Side-chain replacements in a minibinder designed against a DNA polymerase beta-like region

Target, a DNA polymerase beta-like region from Bacillota: MPQGPNIVTPIVQAFLSALAAQGIQVERAMLFGSWARGEAKEGSDIDLLVVSPDFSGMPAWRRWEVLGKAAAQVMEPVEALAYSPEELDLCLEREGNFVRHVLTREQTIDYVGKSSEEEARAD

Starting binder, a helical chain of 76 residues: SREEIVKEIEKAAEKFNSFKTIFIIQLLQYLLSSKNSKDREKVVSRIKKILKKKYSKEFKEAVKRLLEKIEEVQNQ

Structure prediction before any mutation:
């Protein structure tokens, strides 16, 4: 049965902690794709868009190294795209840009180091 | 050299510029920098498992070549 995004919350939080351990303070952590839509099956990729000013000026290979280390530590299928806030703004200005599509046309859940669903959840 | 391999990884990322390939690119870059042999073995196994998914033959060949080069540098 498809599951809601609550299933992957601990995995996303572990991934963000792995980034924090490397000195990357994430300001936005937006889940998208099948998990965000509630359509995921067991083994579905966890699609994540992370935004941090700590990526500013960081060359692509260094970002890949940082993201790869975090992904290896959690050993789950987390697929993350990393942007600085400035790069995110530029993406949002371009028609047809994939990131703009995700943020304007798809359902997303922002974990900003914490689950926003925890605030919406009533006892 | 490590610098040459970094350039080759960057070329692969540019040539196979897609959302689905970037995860493998990230693992390859981490693998190049990792100094932990247990960790490297797990990462290699994970890359090989992911490659069983649907990817172009050209991309699979590029990844296999990169894995070989990374292993050579780490065994020197």
């Amino acid at each position: 049965m498809p599951q809601g995004p609550n299933i992957v919350t601990p995995i996303v939080q572990a991934f963000l902690s792995a980034l924090a351990a490397q000195g990357i303070q994430v300001e936005r952590a937006m889940l998208f794709g099948s998990w965000a839509r509630g359509e995921a099956k067991e083994g579905s990729d966890i699609d994540l868009l992370v935004v941090s000013p700590d990526f500013s000026g960081m060359p692509a290979w260094r970002r890949w190294e940082v993201l790869g280390k975090a992904a290896a530590q959690v050993m789950e299928p987390v697929e993350a795209l990393a942007y600085s806030p400035e790069e995110l703004d530029l993406c949002l200005e371009r028609e047809g840009n994939f990131v703009r599509h995700v943020l304007t046309r798809e359902q997303t859940i922002d974990y900003v180091g914490k689950s926003s669903e925890e605030e919406a959840r009533a006892d | 050299s490590r610098e040459e391999i970094v350039k080759e990884i960057e070329k692969a990322a540019e040539k196979f510029n897609s959302f689905k390939t970037i995860f493998i690119i990230q693992l390859l870059q981490y693998l190049l920098s990792s100094k932990n042999s247990k960790d490297r073995e797990k990462v290699v196994s994970r890359i090989k498992k992911i490659l069983k998914k649907k990817y172009s033959k050209e991309f699979k060949e590029a990844v296999k070549r990169l894995l070989e080069k990374i292993e050579e540098v780490q065994n020197q």

The site spans a target helix bearing W61, W64, E65, L67, G68, K69, A71 and A72, the loop and strand from M75 to L81, and nearby F32, D45, D47 and F98. In the starting model, the binder's second helix lies across this surface, its first helix meets the two tryptophans, and its third reaches the target backbone at A71 and E76. All structures and effects on binding described here come from computational prediction, not from experiment. Each mutant is built on and compared with the running best, initially the starting binder.

Mutant F19L+L27R comes out far behind in the prediction. Binder F19, in the second helix, originally rests against target F32, D47, L81 and F98, while L27 only grazes target G68. The mutant has no reliable docked structure, so the smaller side chain at 19 cannot be judged apart from the new charge at 27.

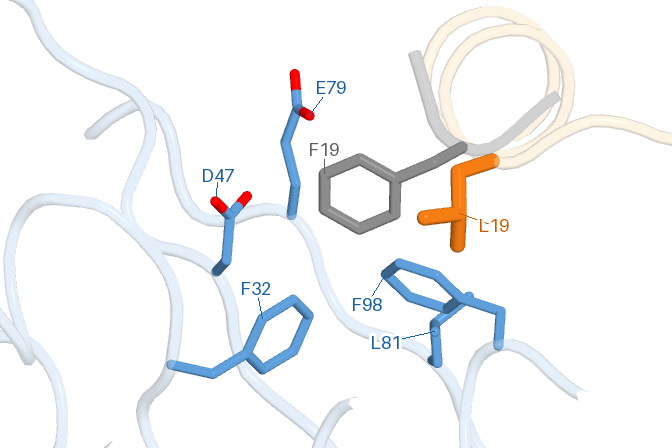
F19L near target F32, L81 and F98, with the old side chain gray, the new one orange and target residues blue. Each close-up shows one of several predicted models, with close polar atoms joined by dashes; some don't hold up in repeat predictions, and the text doesn't count them.

F19W+I25T also falls far behind, and the model cannot place it with confidence. Tryptophan needs more room than binder F19, and threonine puts a shorter, polar group where I25 lies against target W64. Either crowding or lost hydrophobic contact could be responsible.

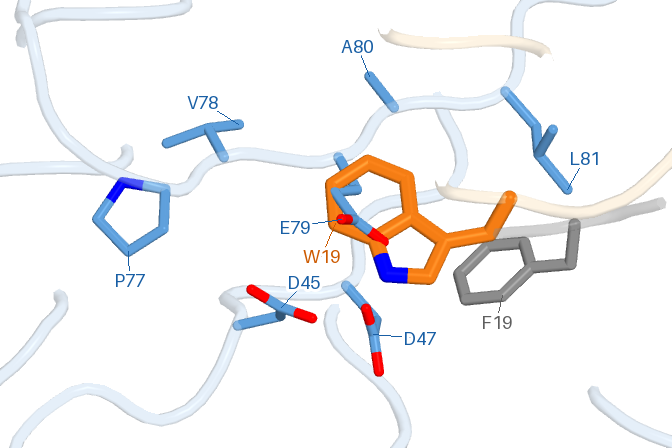
F19W overlaid on the earlier pose, near target D47, E79 and L81.

For E10L+Y30F, the prediction is again far behind the running best. Binder E10, in the first helix, touches target W64, and Y30, in the second, covers target G68, K69 and A72. Both replacements remove polar groups, but with no dependable complex to inspect, the cause remains open.

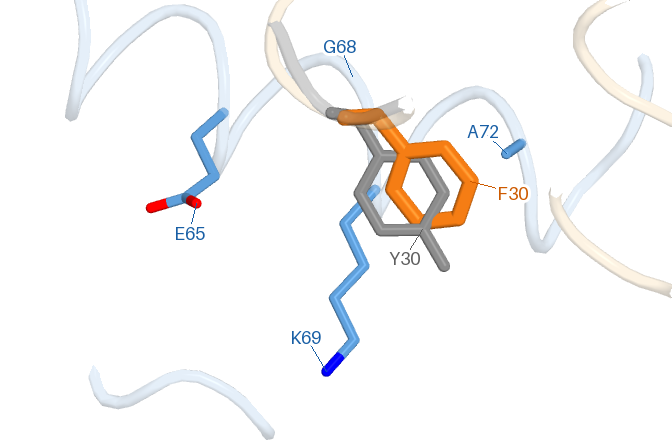
Y30F overlaid on the earlier pose, near target G68, K69 and A72.

V6T+R46E comes out behind. Binder T6 touches target W61 as valine does, and F23 gains contact with target P77. However, E46 makes no lasting contact, whereas R46 hydrogen-bonds to the target backbone at A71 and E76. A carboxylate is plausibly a poor match for backbone carbonyls and the acidic E76, although T6 may also contribute.

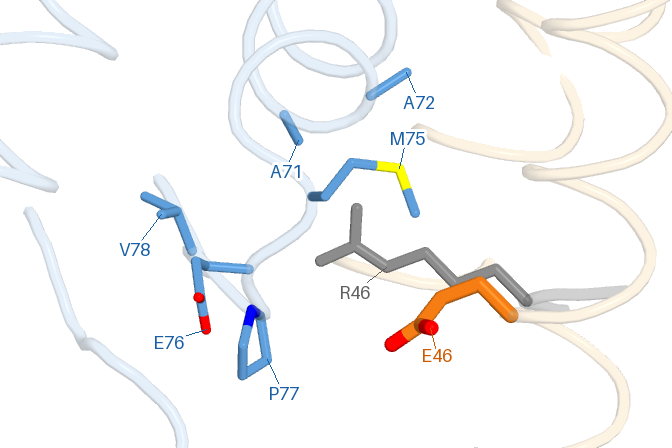
R46E near target A71, M75 and E76.

The prediction puts Q26L+L27I far behind, with no convincing binding mode. Binder Q26 sits centrally, against target W64 and L67, and hydrogen-bonds to the backbone of target A80. Leucine cannot form that bond, a likely cost, though the accompanying isoleucine is not tested alone.

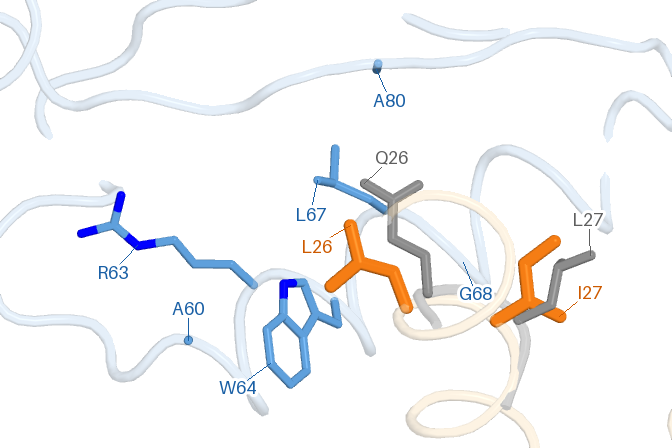
Q26L+L27I overlaid on the earlier pose, near target W64, L67, G68 and A80.

I9L comes out behind the running best. In the binder's first helix, leucine still meets target W64, but binder I22 loses its contact with that ring. A new salt bridge from binder K20 to target E79 evidently does not compensate. The packing around W64 seems sensitive even to where a side chain branches.

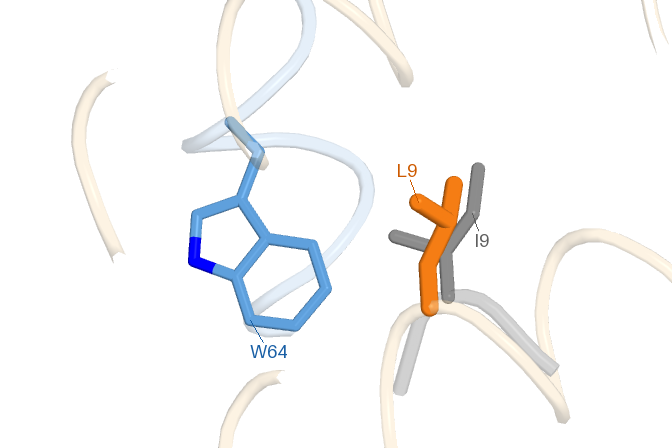
I9L beside target W64.

With A13S, the binder drops far behind in the prediction and no longer docks confidently. The methyl group of binder A13 lies against target W64. Serine adds only a hydroxyl, which suggests that this spot is too tight or too poorly hydrated for a polar group.

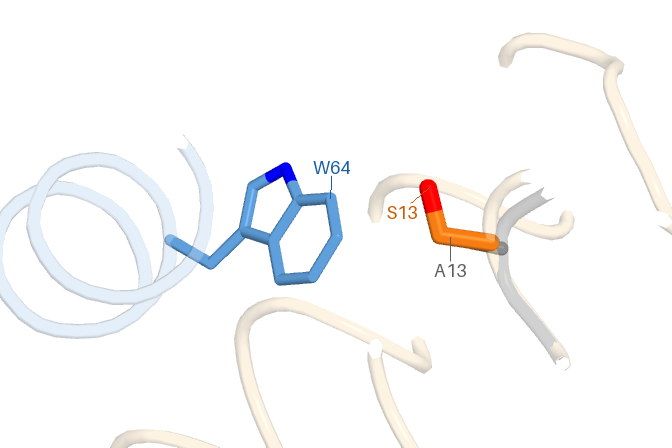
A13S overlaid on the earlier pose, beside target W64.

F23W finishes far behind. Binder F23 fits against target A71, V78 and E79, whereas tryptophan leaves A71 and adds E76 and P77. Binder R46 also trades its hydrogen bond to the target backbone at A71 for one at M75. The larger ring probably fits less well and disturbs its neighbour.

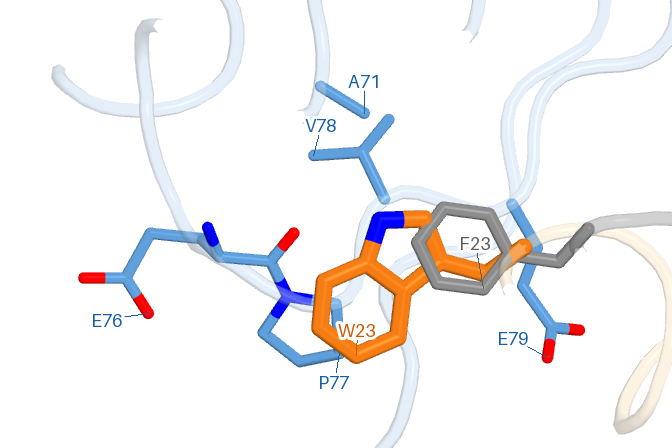
F23W among target A71 and E76 to E79.

E10D+Q29E comes out far behind, without a trustworthy pose. Aspartate shortens the binder side chain that reaches target W64. Binder Q29 lies against target W61, W64 and E65, so glutamate there could be repelled by E65. The two effects cannot be separated.

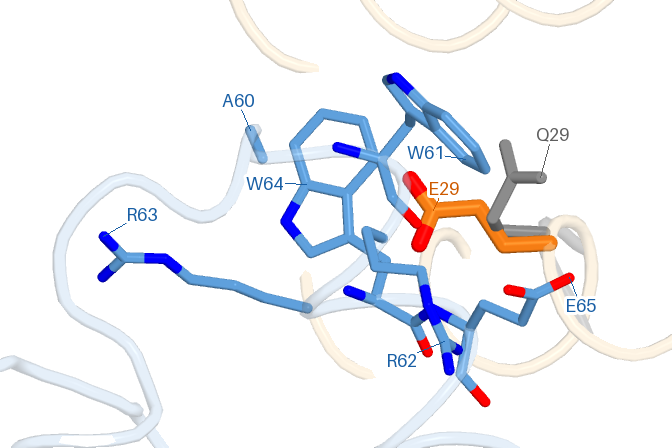
Q29E overlaid on the earlier pose, near target W61, W64 and E65.

Mutant F19K+Q29F lands far behind in the prediction. It removes the binder ring beside target F32 and L81 and adds a bulky one beside target W61, W64 and E65. No reliable complex emerges, so neither replacement can be singled out.

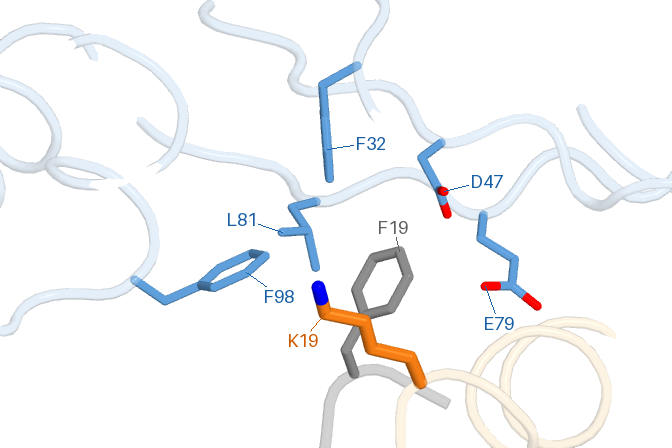
F19K near target F32, D47, L81 and F98.

K42R comes out ahead and becomes the running best. Binder K42, in the third helix, has no persistent contact with the target, while arginine hydrogen-bonds to the backbone of target A72. Its longer reach and several hydrogen-bond donors probably suit the carbonyls exposed near the end of a helix.

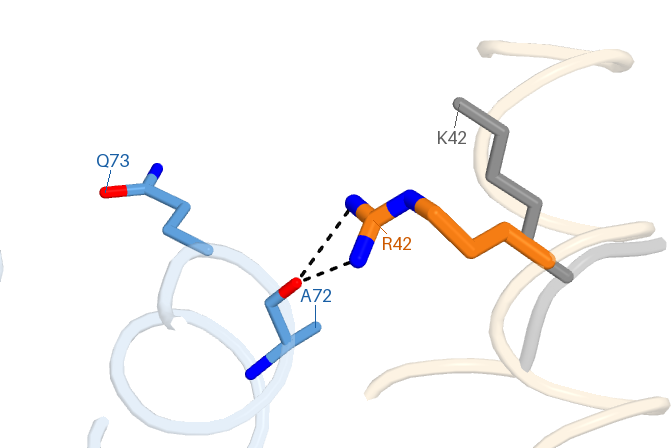
K42R near target A72 and Q73.

K20R+Y30Q trails far behind this running best and yields no confident placement. Binder K20 only brushes target E79, and arginine keeps its charge. Glutamine removes the broad ring of binder Y30 from target G68, K69 and A72, which seems the likelier cost, though this pair cannot establish it.

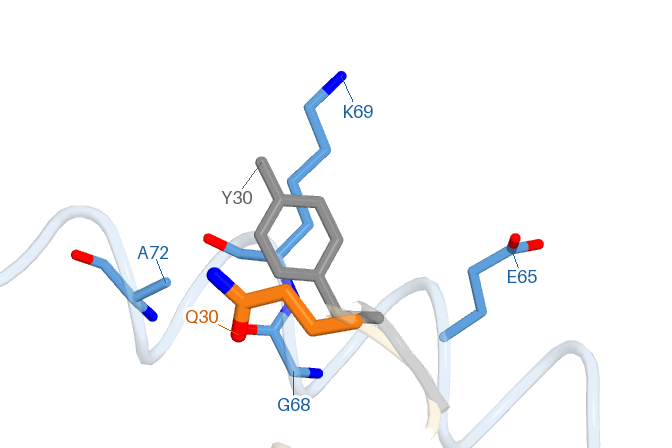
Y30Q overlaid on the earlier pose, near target G68, K69 and A72.

The prediction places V6R+F19R ahead, and both replacements join K42R in the running best. Binder R6 keeps the contact with target W61. At position 19, contacts with target F32, D47 and L81 give way to one with F98. Arginine can lie against aromatic rings and may suit the acidic surroundings, but neither replacement earns the credit alone. Position 19 evidently need not be aromatic, and the earlier losses may owe much to the replacements paired with it.

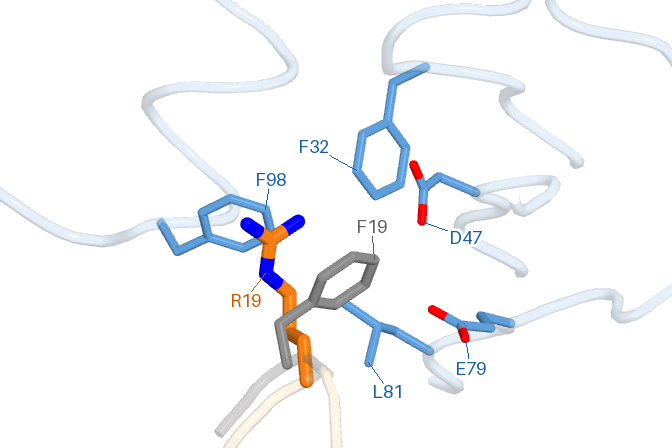
F19R near target F32, D47, L81 and F98.

S45N+R46Y comes out ahead in the prediction and is carried forward. Binder position 45 makes no sustained target contact before or after. R46, which in the running best bonds to the target backbone at A71 and V74, gives way to a tyrosine resting on target M75, and binder R42 now touches M75 too. Packing around the methionine may outweigh the lost hydrogen bonds, although an indirect effect of N45 is possible.

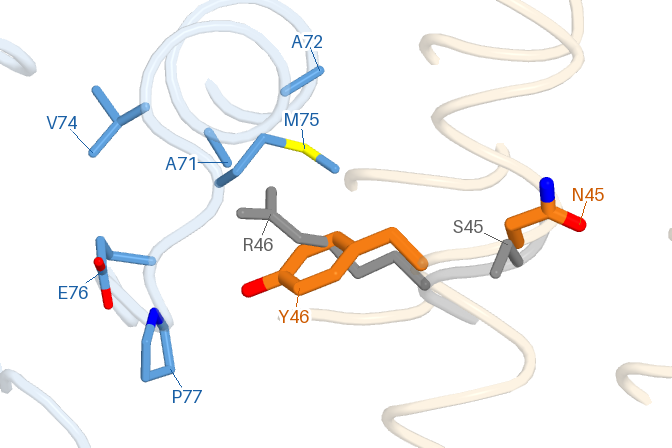
S45N+R46Y near target A71, V74 and M75.

Q26P+L27E ends up far behind, with its position on the target unresolved. Proline cannot reproduce the bond from binder Q26 to the backbone of target A80 and is likely to distort the second helix. Glutamate also puts a charge where binder L27 now rests on target A72.

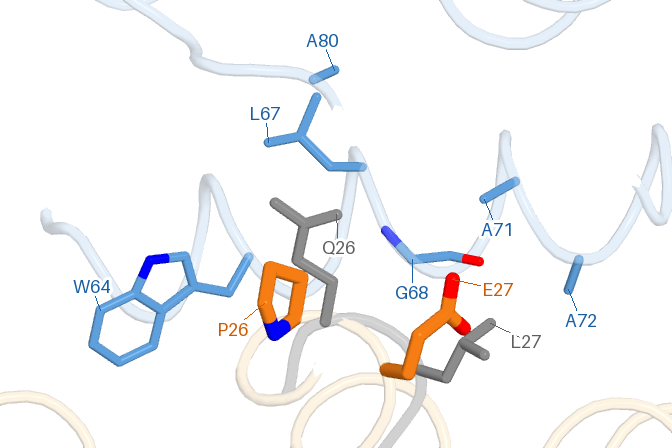
Q26P+L27E near target W64, L67, A72 and A80.

V63A+K64R comes out about level and is not retained. Both positions belong to the binder's fourth helix, and neither holds a contact with the target before or after replacement, consistent with the lack of effect.

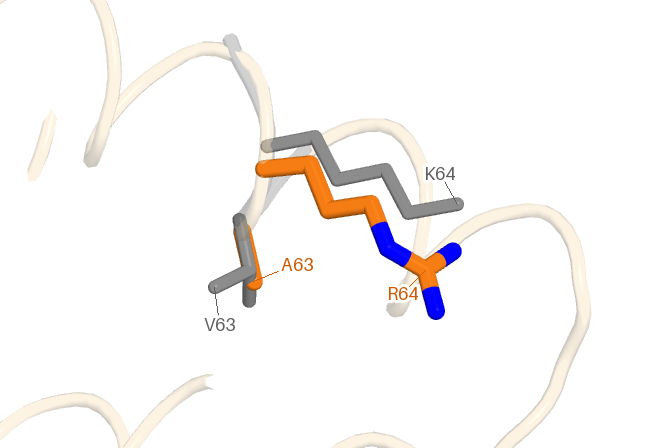
V63A+K64R, with no target residue close enough to be drawn.

For Q29S+K69A the prediction is essentially unchanged, so the running best stands. Binder S29 keeps target W64 and E65 but loses W61, and binder S33 loses its hydrogen bond and packing with E65. Binder position 69, in the fourth helix, stays out of contact. The lost interactions appear dispensable in this setting.

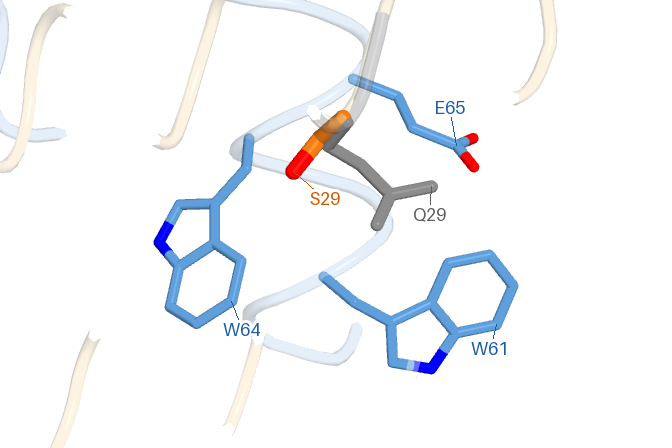
Q29S near target W61, W64 and E65.

E10M comes out behind. Methionine keeps target W64 and adds W61, and binder L27 gains target A71, but binder I9 loses W64. As with I9L, a neighbour's contact with W64 disappears, suggesting that the existing fit around this ring matters more than added hydrophobic contact.

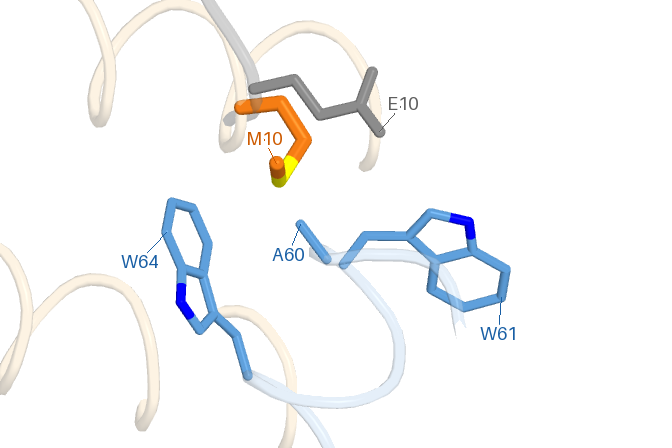
E10M near target W61 and W64.

L27Y+Q29K falls far behind in the prediction. Tyrosine adds bulk where binder L27 meets target A72, and lysine brings a charge to the contact with target W61, W64 and E65. It might be expected to pair with E65, but no credible complex is obtained to show that or to explain the loss.

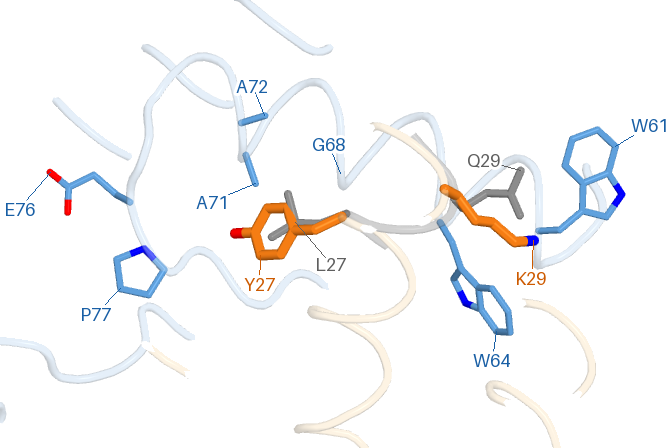
L27Y+Q29K near target W61, W64, G68 and A72.

The best design overall carries V6R+F19R+K42R+S45N+R46Y and comes out far ahead of the starting binder in the prediction, with a confidently modelled interface. In this model, binder R19 also forms a salt bridge with target D47, and binder K20 forms one with target D45.

Final binder: SREEIRKEIEKAAEKFNSRKTIFIIQLLQYLLSSKNSKDRERVVNYIKKILKKKYSKEFKEAVKRLLEKIEEVQNQ

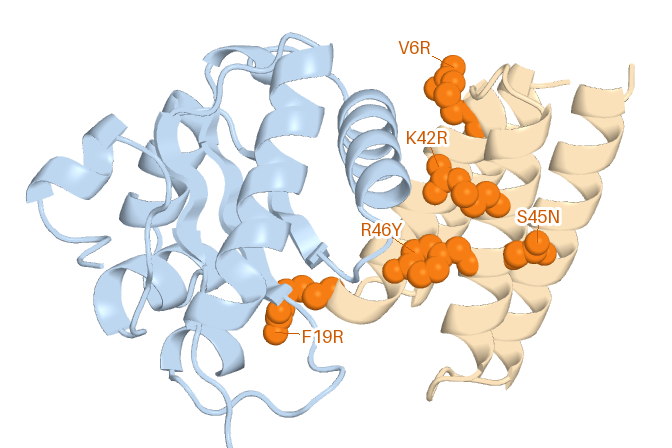
The final complex, with the target pale blue, the binder pale orange and side chains that differ from the start as orange spheres.

The predictions favor a close fit around target W64, supplied by binder I9, E10, A13, I22, I25, Q26 and Q29. Isoleucine at 9, glutamate at 10 and alanine at 13 each outperform the single replacement tried, while position 29 appears to accept serine. Along the second helix, phenylalanine is preferred to tryptophan at 23, against target A71 and P77 to E79. The predictions also support keeping Q26 for its bond to the target backbone at A80, L27 on target A72, and Y30 over target G68 and K69, although these are only changed in pairs.

At the edges, the predictions favor arginine at binder position 42, bonded to the target backbone at A72. With less certain individual credit, they favor tyrosine at 46 against target M75, arginine at 19 beside target D47 and F98, and arginine at 6 on target W61. They disfavor a hydroxyl at 13, extra bulk at 23 and replacements that unsettle the packing on W64. Paired mutants further caution against proline in the second helix and acidic side chains at 29 and 46, near target E65 and E76.